Reshaping a nanobody against a plant short-chain dehydrogenase

Our target is a short-chain dehydrogenase from a flowering plant, possibly just one domain of it: MRGHNSMENQGKKVLLTSNGDEISINIAYHLAQRGCRLVLMGNEGQLRSAADKIKGSLSGVVSVEVVGLDMEEESEAVFDDAVEKARRVLGNLDAFVNCYSYEGELTD

Our starting binder is a nanobody, numbered sequentially along its chain: EVQLVESGGGLVQAGGSLRLSCAASGSFTLISINRWYRQAPGKQRELVASIRFGDIRYYVDSVKGRFTISRDNAENTLYLQMNSLKPEDTAVYYCWDRQLVLSRDTYWGQGTQVTVSS

The predicted pose of the binder on its target:
Amino acid sequence: MRGHNSMENQGKKVLLTSNGDEISINIAYHLAQRGCRLVLMGNEGQLRSAADKIKGSLSGVVSVEVVGLDMEEESEAVFDDAVEKARRVLGNLDAFVNCYSYEGELTD
Amino acid sequence: EVQLVESGGGLVQAGGSLRLSCAASGSFTLISINRWYRQAPGKQRELVASIRFGDIRYYVDSVKGRFTISRDNAENTLYLQMNSLKPEDTAVYYCWDRQLVLSRDTYWGQGTQVTVSS
Repeated sequence: MRGHNSMENQGKKVLLTSNGDEISINIAYHLAQRGCRLVLMGNEGQLRSAADKIKGSLSGVVSVEVVGLDMEEESEAVFDDAVEKARRVLGNLDAFVNCYSYEGELTD
Repeated sequence: EVQLVESGGGLVQAGGSLRLSCAASGSFTLISINRWYRQAPGKQRELVASIRFGDIRYYVDSVKGRFTISRDNAENTLYLQMNSLKPEDTAVYYCWDRQLVLSRDTYWGQGTQVTVSS
């Protein structure tokens, strides 16, 4: 009953951390396509643009929210508040997908 | 259930070094938000170091340049390398983890004693 499994995934609440790169956004797209409710966490401008594209590309009601957080934020309290905001936007979390990872960093 | 176990504490002379380890068991993964806290006798537990998504690290001022937090996802272990130890670093050190998808989203180890003699 594959359709029942797809319906069981509908509404799953996912926090996805992202650098705004194509790989992480493609993962977000596929999760939204499967009916997941998403919060994307990272650079707000980049991720807002990505969220808008995902919503515009998919038919039906999709939930892709953004919580801005500078991953280099020096205040642990500000960092913790952003994480809590993401949990509150979704009500609870069913999954956490960490796509915030260095790829193509030029810090050498 | 998730269990965090610290090790590597002990007695060390001022100026010395210790490496603390925190091993996680069960289906627990140390890849989101992990911290070391410490509690000196008669004092409140305080943050020492934090490691976040993407391995971005933060330290309290009193340990910057002396302590290094790290983790090894393959070993599912959190570390605290402590160099240039001072008597004021004497405390019980606790590993901490935030599990974003569990109903109870924070976990503490039972602690390991670090004693720095002058």

The target's site has a helical face carrying acidic Glu76, Asp80 and Glu84 alongside Phe79, next to strands bearing Thr17 and Phe96. Nothing here is measured: structures and outcomes alike are computer predictions. Each candidate is compared with the parent, the best design so far.

We begin with F53I+Y58H, both in CDR2. The binder's Phe53 lies against the target's Thr17, Met71, Phe79, Phe96 and Asn98, and Tyr58 against its Glu74. The variant's predicted affinity decreases, and we keep the parent. The model cannot place it reliably. Isoleucine may fill that largely nonpolar patch poorly, though histidine could share the blame.

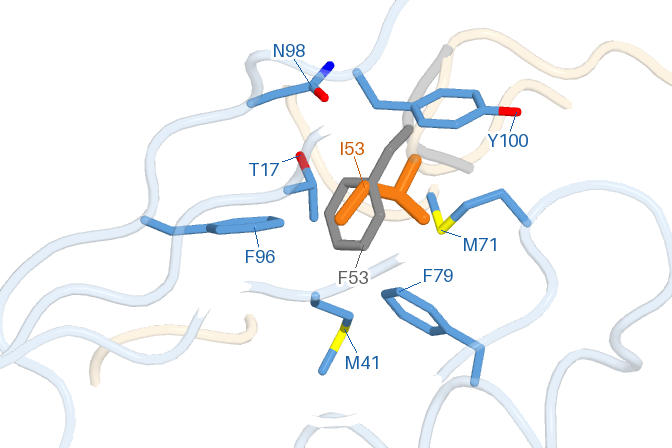
F53I near the target's Met71, Phe79 and Phe96, with the old side chain gray, the new one orange and target residues blue. Dashes in these pictures mark polar contacts in a single prediction; the description keeps to bonds found in a majority of the models.

Next comes R52K+L100V. Arg52, in CDR2, forms a salt bridge with the target's Glu76, hydrogen-bonds to its Glu73 backbone and touches Phe79. Leu100, in CDR3, meets the target's Phe96 and bonds to Arg87 through its own backbone. Following these swaps, the binder is predicted to bind far more weakly. No dependable pose emerges. Lysine keeps the charge but lacks arginine's spread of hydrogen-bond donors, and valine shortens leucine's reach; either could matter.

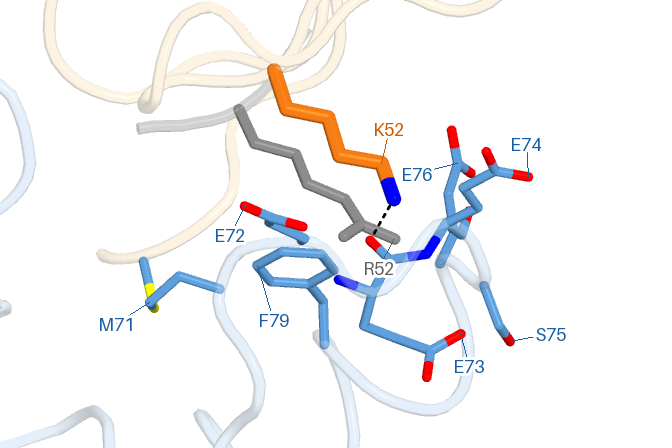
R52K beside the target's Glu73, Glu76 and Phe79.

I31N changes a CDR1 residue with no steady target contact. The prediction is a probable improvement, and this becomes the parent. Asn31 makes no steady contact either, so the contacts leave the gain unexplained.

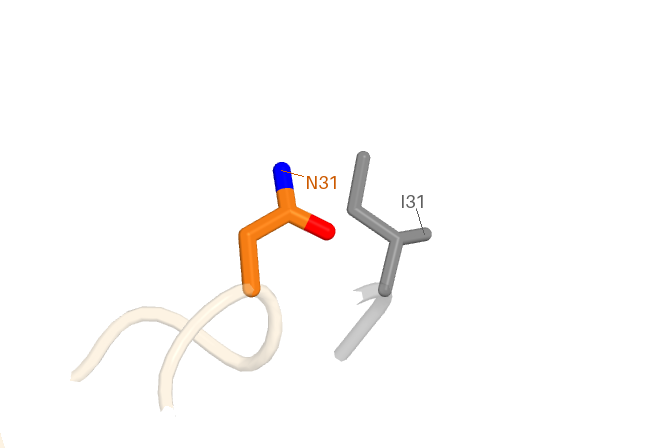
I31N, with no target residue near enough to draw.

Now consider R35G. The binder's Arg35, in CDR1, forms salt bridges with the target's Glu76 and Asp80. This variant is expected to associate far less readily than the parent, and we drop it. Its position is uncertain. Glycine removes the whole side chain, probably leaving those acids without a partner, and may also loosen the binder's backbone.

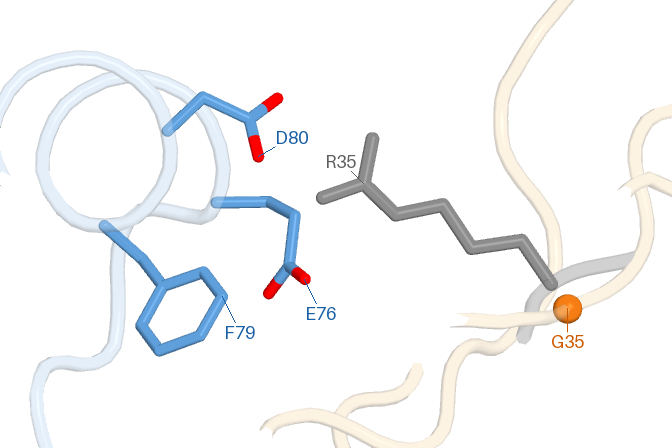
R35G laid onto the parent's pose, near the target's Glu76, Phe79 and Asp80.

V101L+R104W takes us to CDR3. Val101 touches the target's Asp94, Ala95 and Phe96. In this parent, Arg104 pairs with the target's Glu84 but also sits against the like-charged Arg87. Predicted affinity increases, and both swaps carry forward. Leu101 meets the target's Leu93 and Ala95. Trp104 nestles among its Leu15, Val83, Ala86, Arg87 and Leu93 and hydrogen-bonds to the Gly91 backbone, while the binder's Ile33 gains Val83. Covering greasy surface and relieving repulsion plausibly outweigh the lost salt bridge.

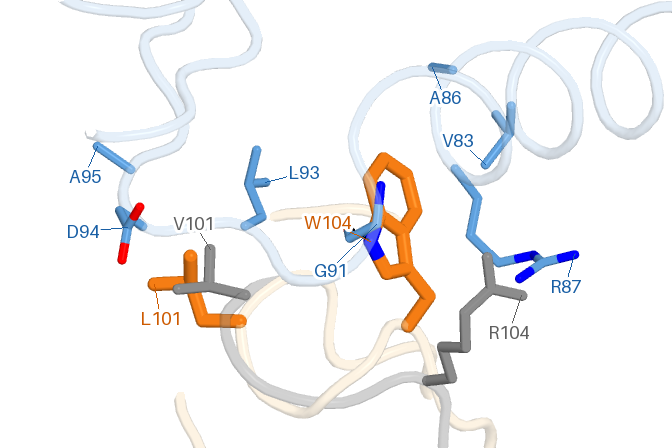
R104W and V101L among the target's Val83, Arg87, Gly91, Leu93 and Ala95.

In I56F+L102G, CDR2's Ile56 starts against the target's Met71, Glu72, Tyr100 and Tyr102, while CDR3's Leu102 has no steady contact. After the swaps, modelled binding is stronger, giving us a new parent. Phe56 keeps those neighbors except Tyr102, and Gly102 forms a backbone-to-backbone hydrogen bond with the target's Leu93. Glycine's flexibility may permit that approach, though we cannot separate the two swaps.

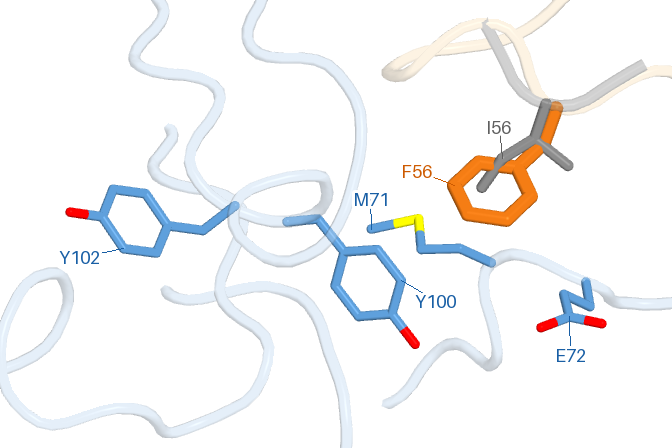
I56F beside the target's Met71, Glu72, Tyr100 and Tyr102.

Then we have F53V+L100Y. The binder's Phe53 now rests on the target's Thr17, Met71, Phe79, Val83 and Phe96, and its Leu100 also touches Phe96. The model points to a probable large impairment, so the parent stays. No trustworthy pose results. Valine could leave a gap, and tyrosine could crowd the same patch.

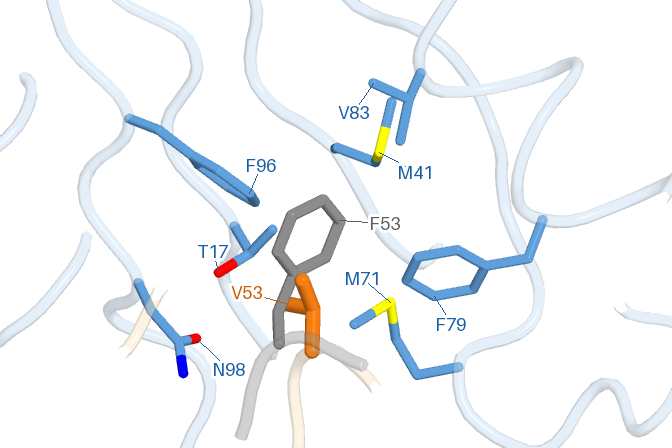
F53V facing the target's Thr17, Met71, Phe79 and Phe96.

S50N+D55Y alters two CDR2 positions. Ser50 hydrogen-bonds to the target's Glu76, and Asp55 has no steady partner. The variant is predicted to associate about as readily as the parent, which we retain. Asn50 preserves the bond, Tyr55 reaches the target's Tyr102, and contacts come and go elsewhere. Apparently either small polar residue can serve Glu76, and extra contacts need not bring a gain.

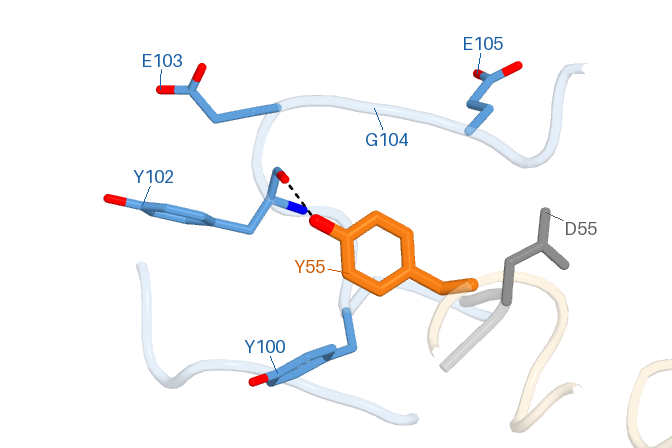
D55Y near the target's Tyr100, Tyr102 and Glu105.

With R52L, we change an arginine that bonds to the target's Met71 and Glu73 backbones, pairs with Glu76 and touches Phe79. Predicted affinity falls sharply, and the swap is discarded. Leu52 keeps only Phe79. The binder's Ser50 also loses Glu76, although its Tyr37 picks that acid up. This swap stands alone, so we can reasonably infer that arginine's polar network matters.

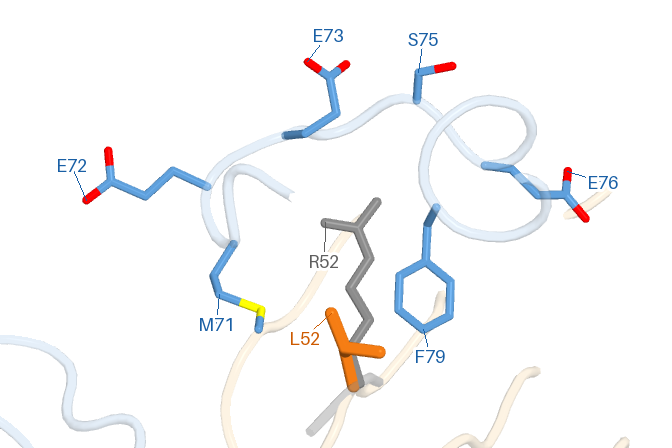
R52L near the target's Met71, Glu73, Glu76 and Phe79.

F53Y+D55F changes the binder's Phe53, seated in the target's patch around Phe79 and Phe96, and the unengaged Asp55. Following these swaps, the binder is expected to bind much more weakly, and we keep the parent. Tyr53 touches only the target's Phe96 and Asn98, while Phe55 takes over Thr17, Met71 and Phe79. The binder's Arg52 loses its bond to Met71. CDR2 seems to shift, perhaps because the hydroxyl fits badly or the rings compete.

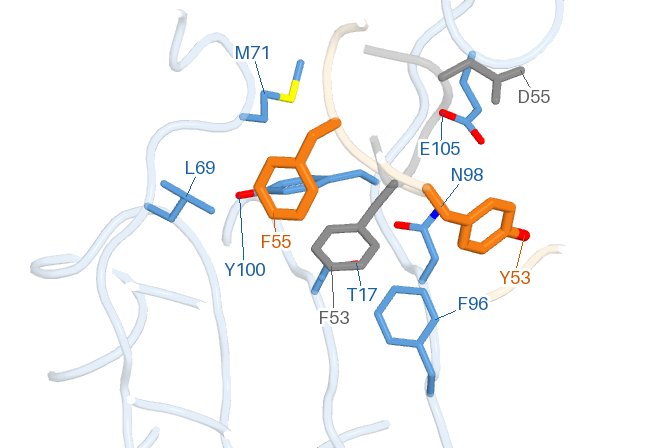
F53Y and D55F around the target's Thr17, Leu69, Met71 and Phe96.

Back in CDR3, we try R98E+L101F. Arg98 pairs with the target's Glu84 but lies near its Arg87, and Leu101 touches its Leu93 and Ala95. The prediction is a probable wash, leaving the parent in place. Glu98 just grazes the target's Val83, and Phe101 moves to its Asp94. With both charges nearby on the target, losing an attraction may be offset by losing a repulsion.

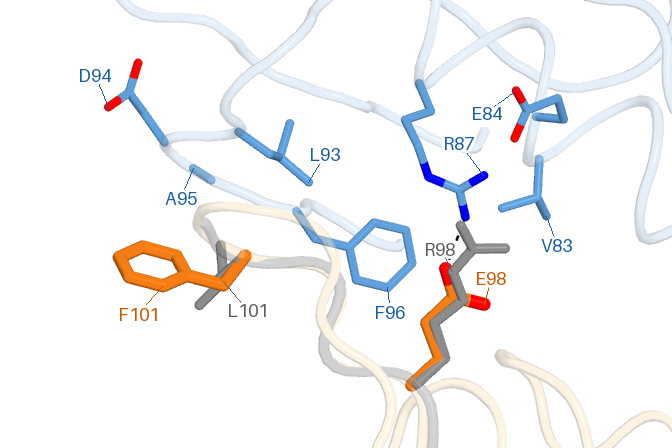
L101F and R98E near the target's Glu84, Arg87, Leu93 and Asp94.

F56Y+Y58L returns to CDR2, where Phe56 touches the target's Met71, Glu72 and Tyr100, and Tyr58 its Glu74 and Glu76. This variant is predicted to associate more readily and becomes the parent. Tyr56 lies against the target's Glu72 and Tyr102, while Leu58 only brushes the acidic stretch. The binder's Phe53 gives up Met71 but gains a backbone hydrogen bond to the target's Tyr102, and Arg98 reaches Val83. Less bulk at 58 may let the loop settle differently.

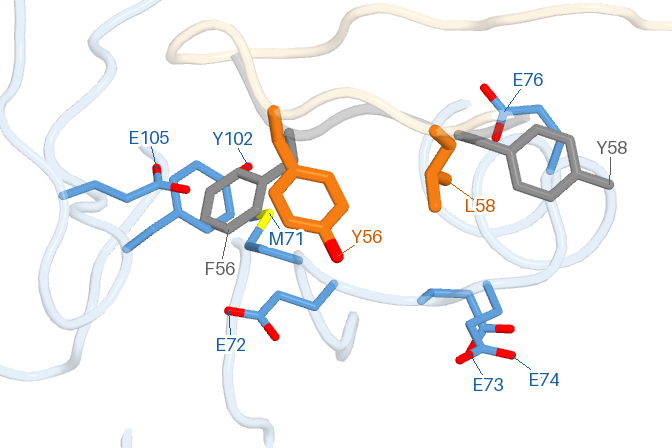
F56Y and Y58L beside the target's Glu72, Glu74, Glu76 and Tyr102.

Take Y56S+W104Y. The binder's Tyr56 contacts the target's Glu72 and Tyr102, and Trp104 fills the patch from Leu15 to Leu90 and Leu93, bonding to Gly91. Computed affinity decreases, so the parent stands. Ser56 bonds to the target's Met71 backbone, but Tyr104 retains only Val83, Arg87 and Leu93. The binder's Phe53 loses its backbone bond and Arg98 its salt bridge. Both replacements are smaller, and lost coverage is a likely cost.

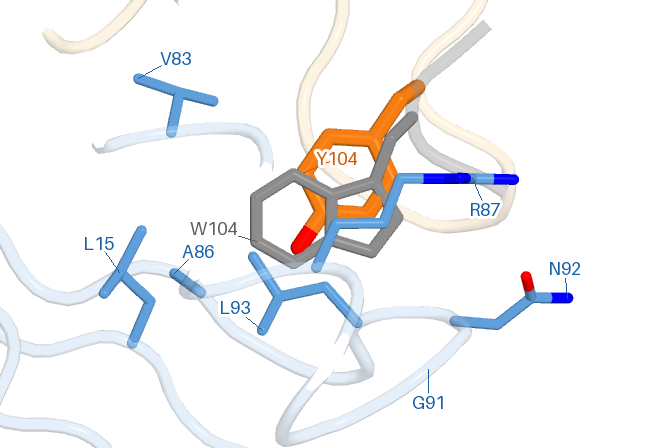
W104Y among the target's Leu15, Val83, Arg87, Gly91 and Leu93.

Y56F+L58F replaces the binder's Tyr56, against the target's Glu72 and Tyr102, and its lightly engaged Leu58. After these swaps, predicted binding is weaker, and we pass them over. Phe56 adds the target's Met71, and Phe58 presses against its Glu74 and Glu76. The binder's Phe53 loses its bond to the target's Tyr102, and Arg98 leaves Val83. This resembles the earlier arrangement, suggesting that the hydroxyl at 56, the absence of a ring at 58, or both are useful.

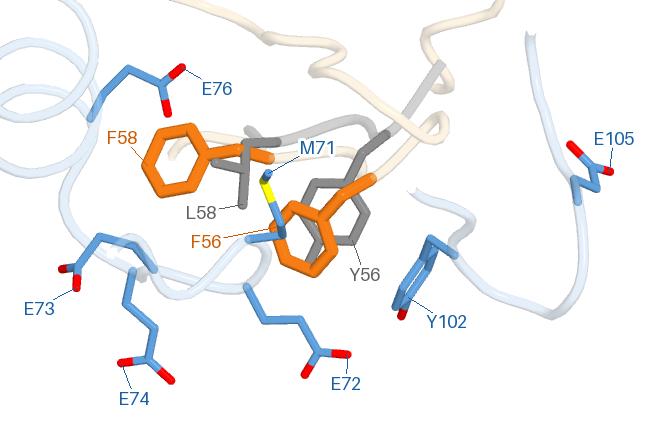
Y56F and L58F near the target's Met71, Glu72, Glu74 and Tyr102.

In F53R+L101F, the binder's Phe53 starts on the target's Thr17, Phe79 and Phe96, and Leu101 on its Leu93 and Ala95. The forecast is a probable severe impairment, so we keep the parent. The model finds no reliable placement. Phe101 appeared earlier without a net penalty, so suspicion falls on pushing arginine's charge into a nonpolar patch.

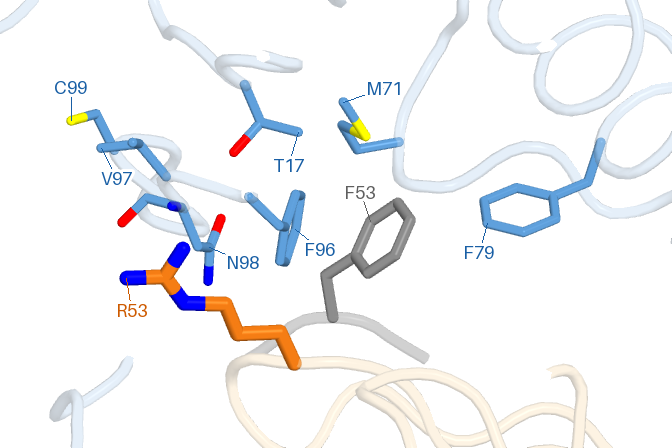
F53R laid onto the parent's pose, near the target's Thr17, Phe79 and Phe96.

F53V+L100K changes the binder's Phe53 and Leu100, which both touch the target's Phe96. The variant is predicted to associate far less readily and is set aside. Val53 keeps Phe96 and the backbone bond to the target's Tyr102, and meets Met71 and Asn98, but loses Thr17 and Phe79. Lys100 only skims the target's Leu93 and Phe96, and the binder's Trp104 loses its Gly91 bond. Poorer hydrophobic coverage is a plausible cause.

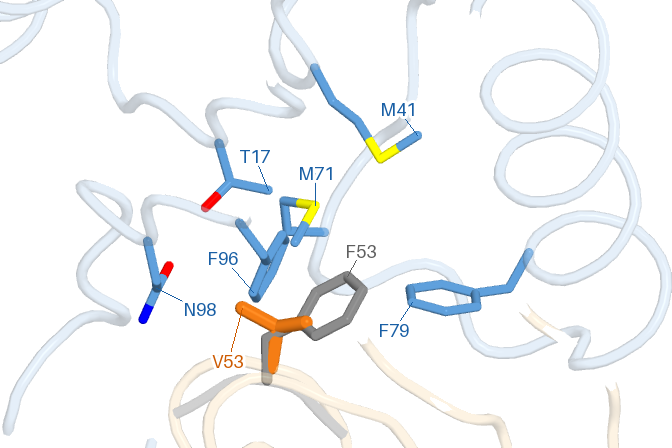
F53V near the target's Met71, Phe79, Phe96 and Asn98.

Our best design therefore carries I31N+I56Y+Y58L+V101L+L102G+R104W. It is predicted to bind far better than the start, with a confidently modelled interface. Here is its sequence: EVQLVESGGGLVQAGGSLRLSCAASGSFTLNSINRWYRQAPGKQRELVASIRFGDYRLYVDSVKGRFTISRDNAENTLYLQMNSLKPEDTAVYYCWDRQLLGSWDTYWGQGTQVTVSS

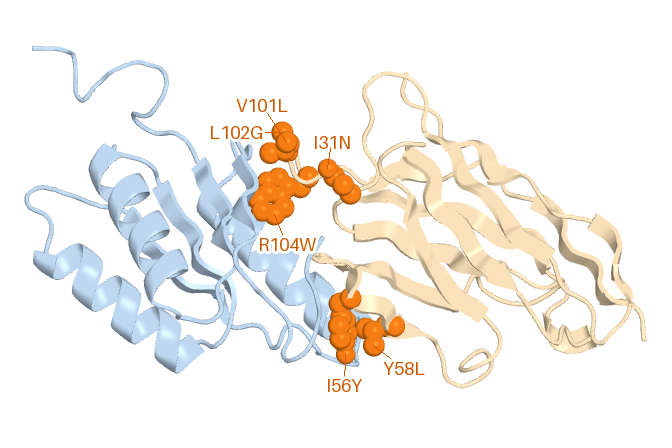
The final complex, with the target pale blue, the binder pale orange and side chains changed from the start as orange spheres.

So what does this target want? The predictions favor arginines at binder positions 35 and 52, facing the target's Glu76, Asp80 and nearby backbone, with a small hydrogen-bonding residue at 50. They favor Phe53 and Leu100 over the patch around the target's Phe96. Every candidate changing either fares worse, although each carries a second swap.

In CDR3, they favor the combination of Leu101, a flexible Gly102 beside the target's Leu93 backbone, and a broad Trp104 among its Leu15, Val83 and Leu93. In CDR2, they prefer Tyr56 paired with Leu58. The binder's Asn31 helps for reasons unknown, while its charge at 98 looks negotiable. The predictions argue against removing the arginines at 35 and 52, shrinking the rings at 53, 56 and 104, or putting charge into the target's hydrophobic patch.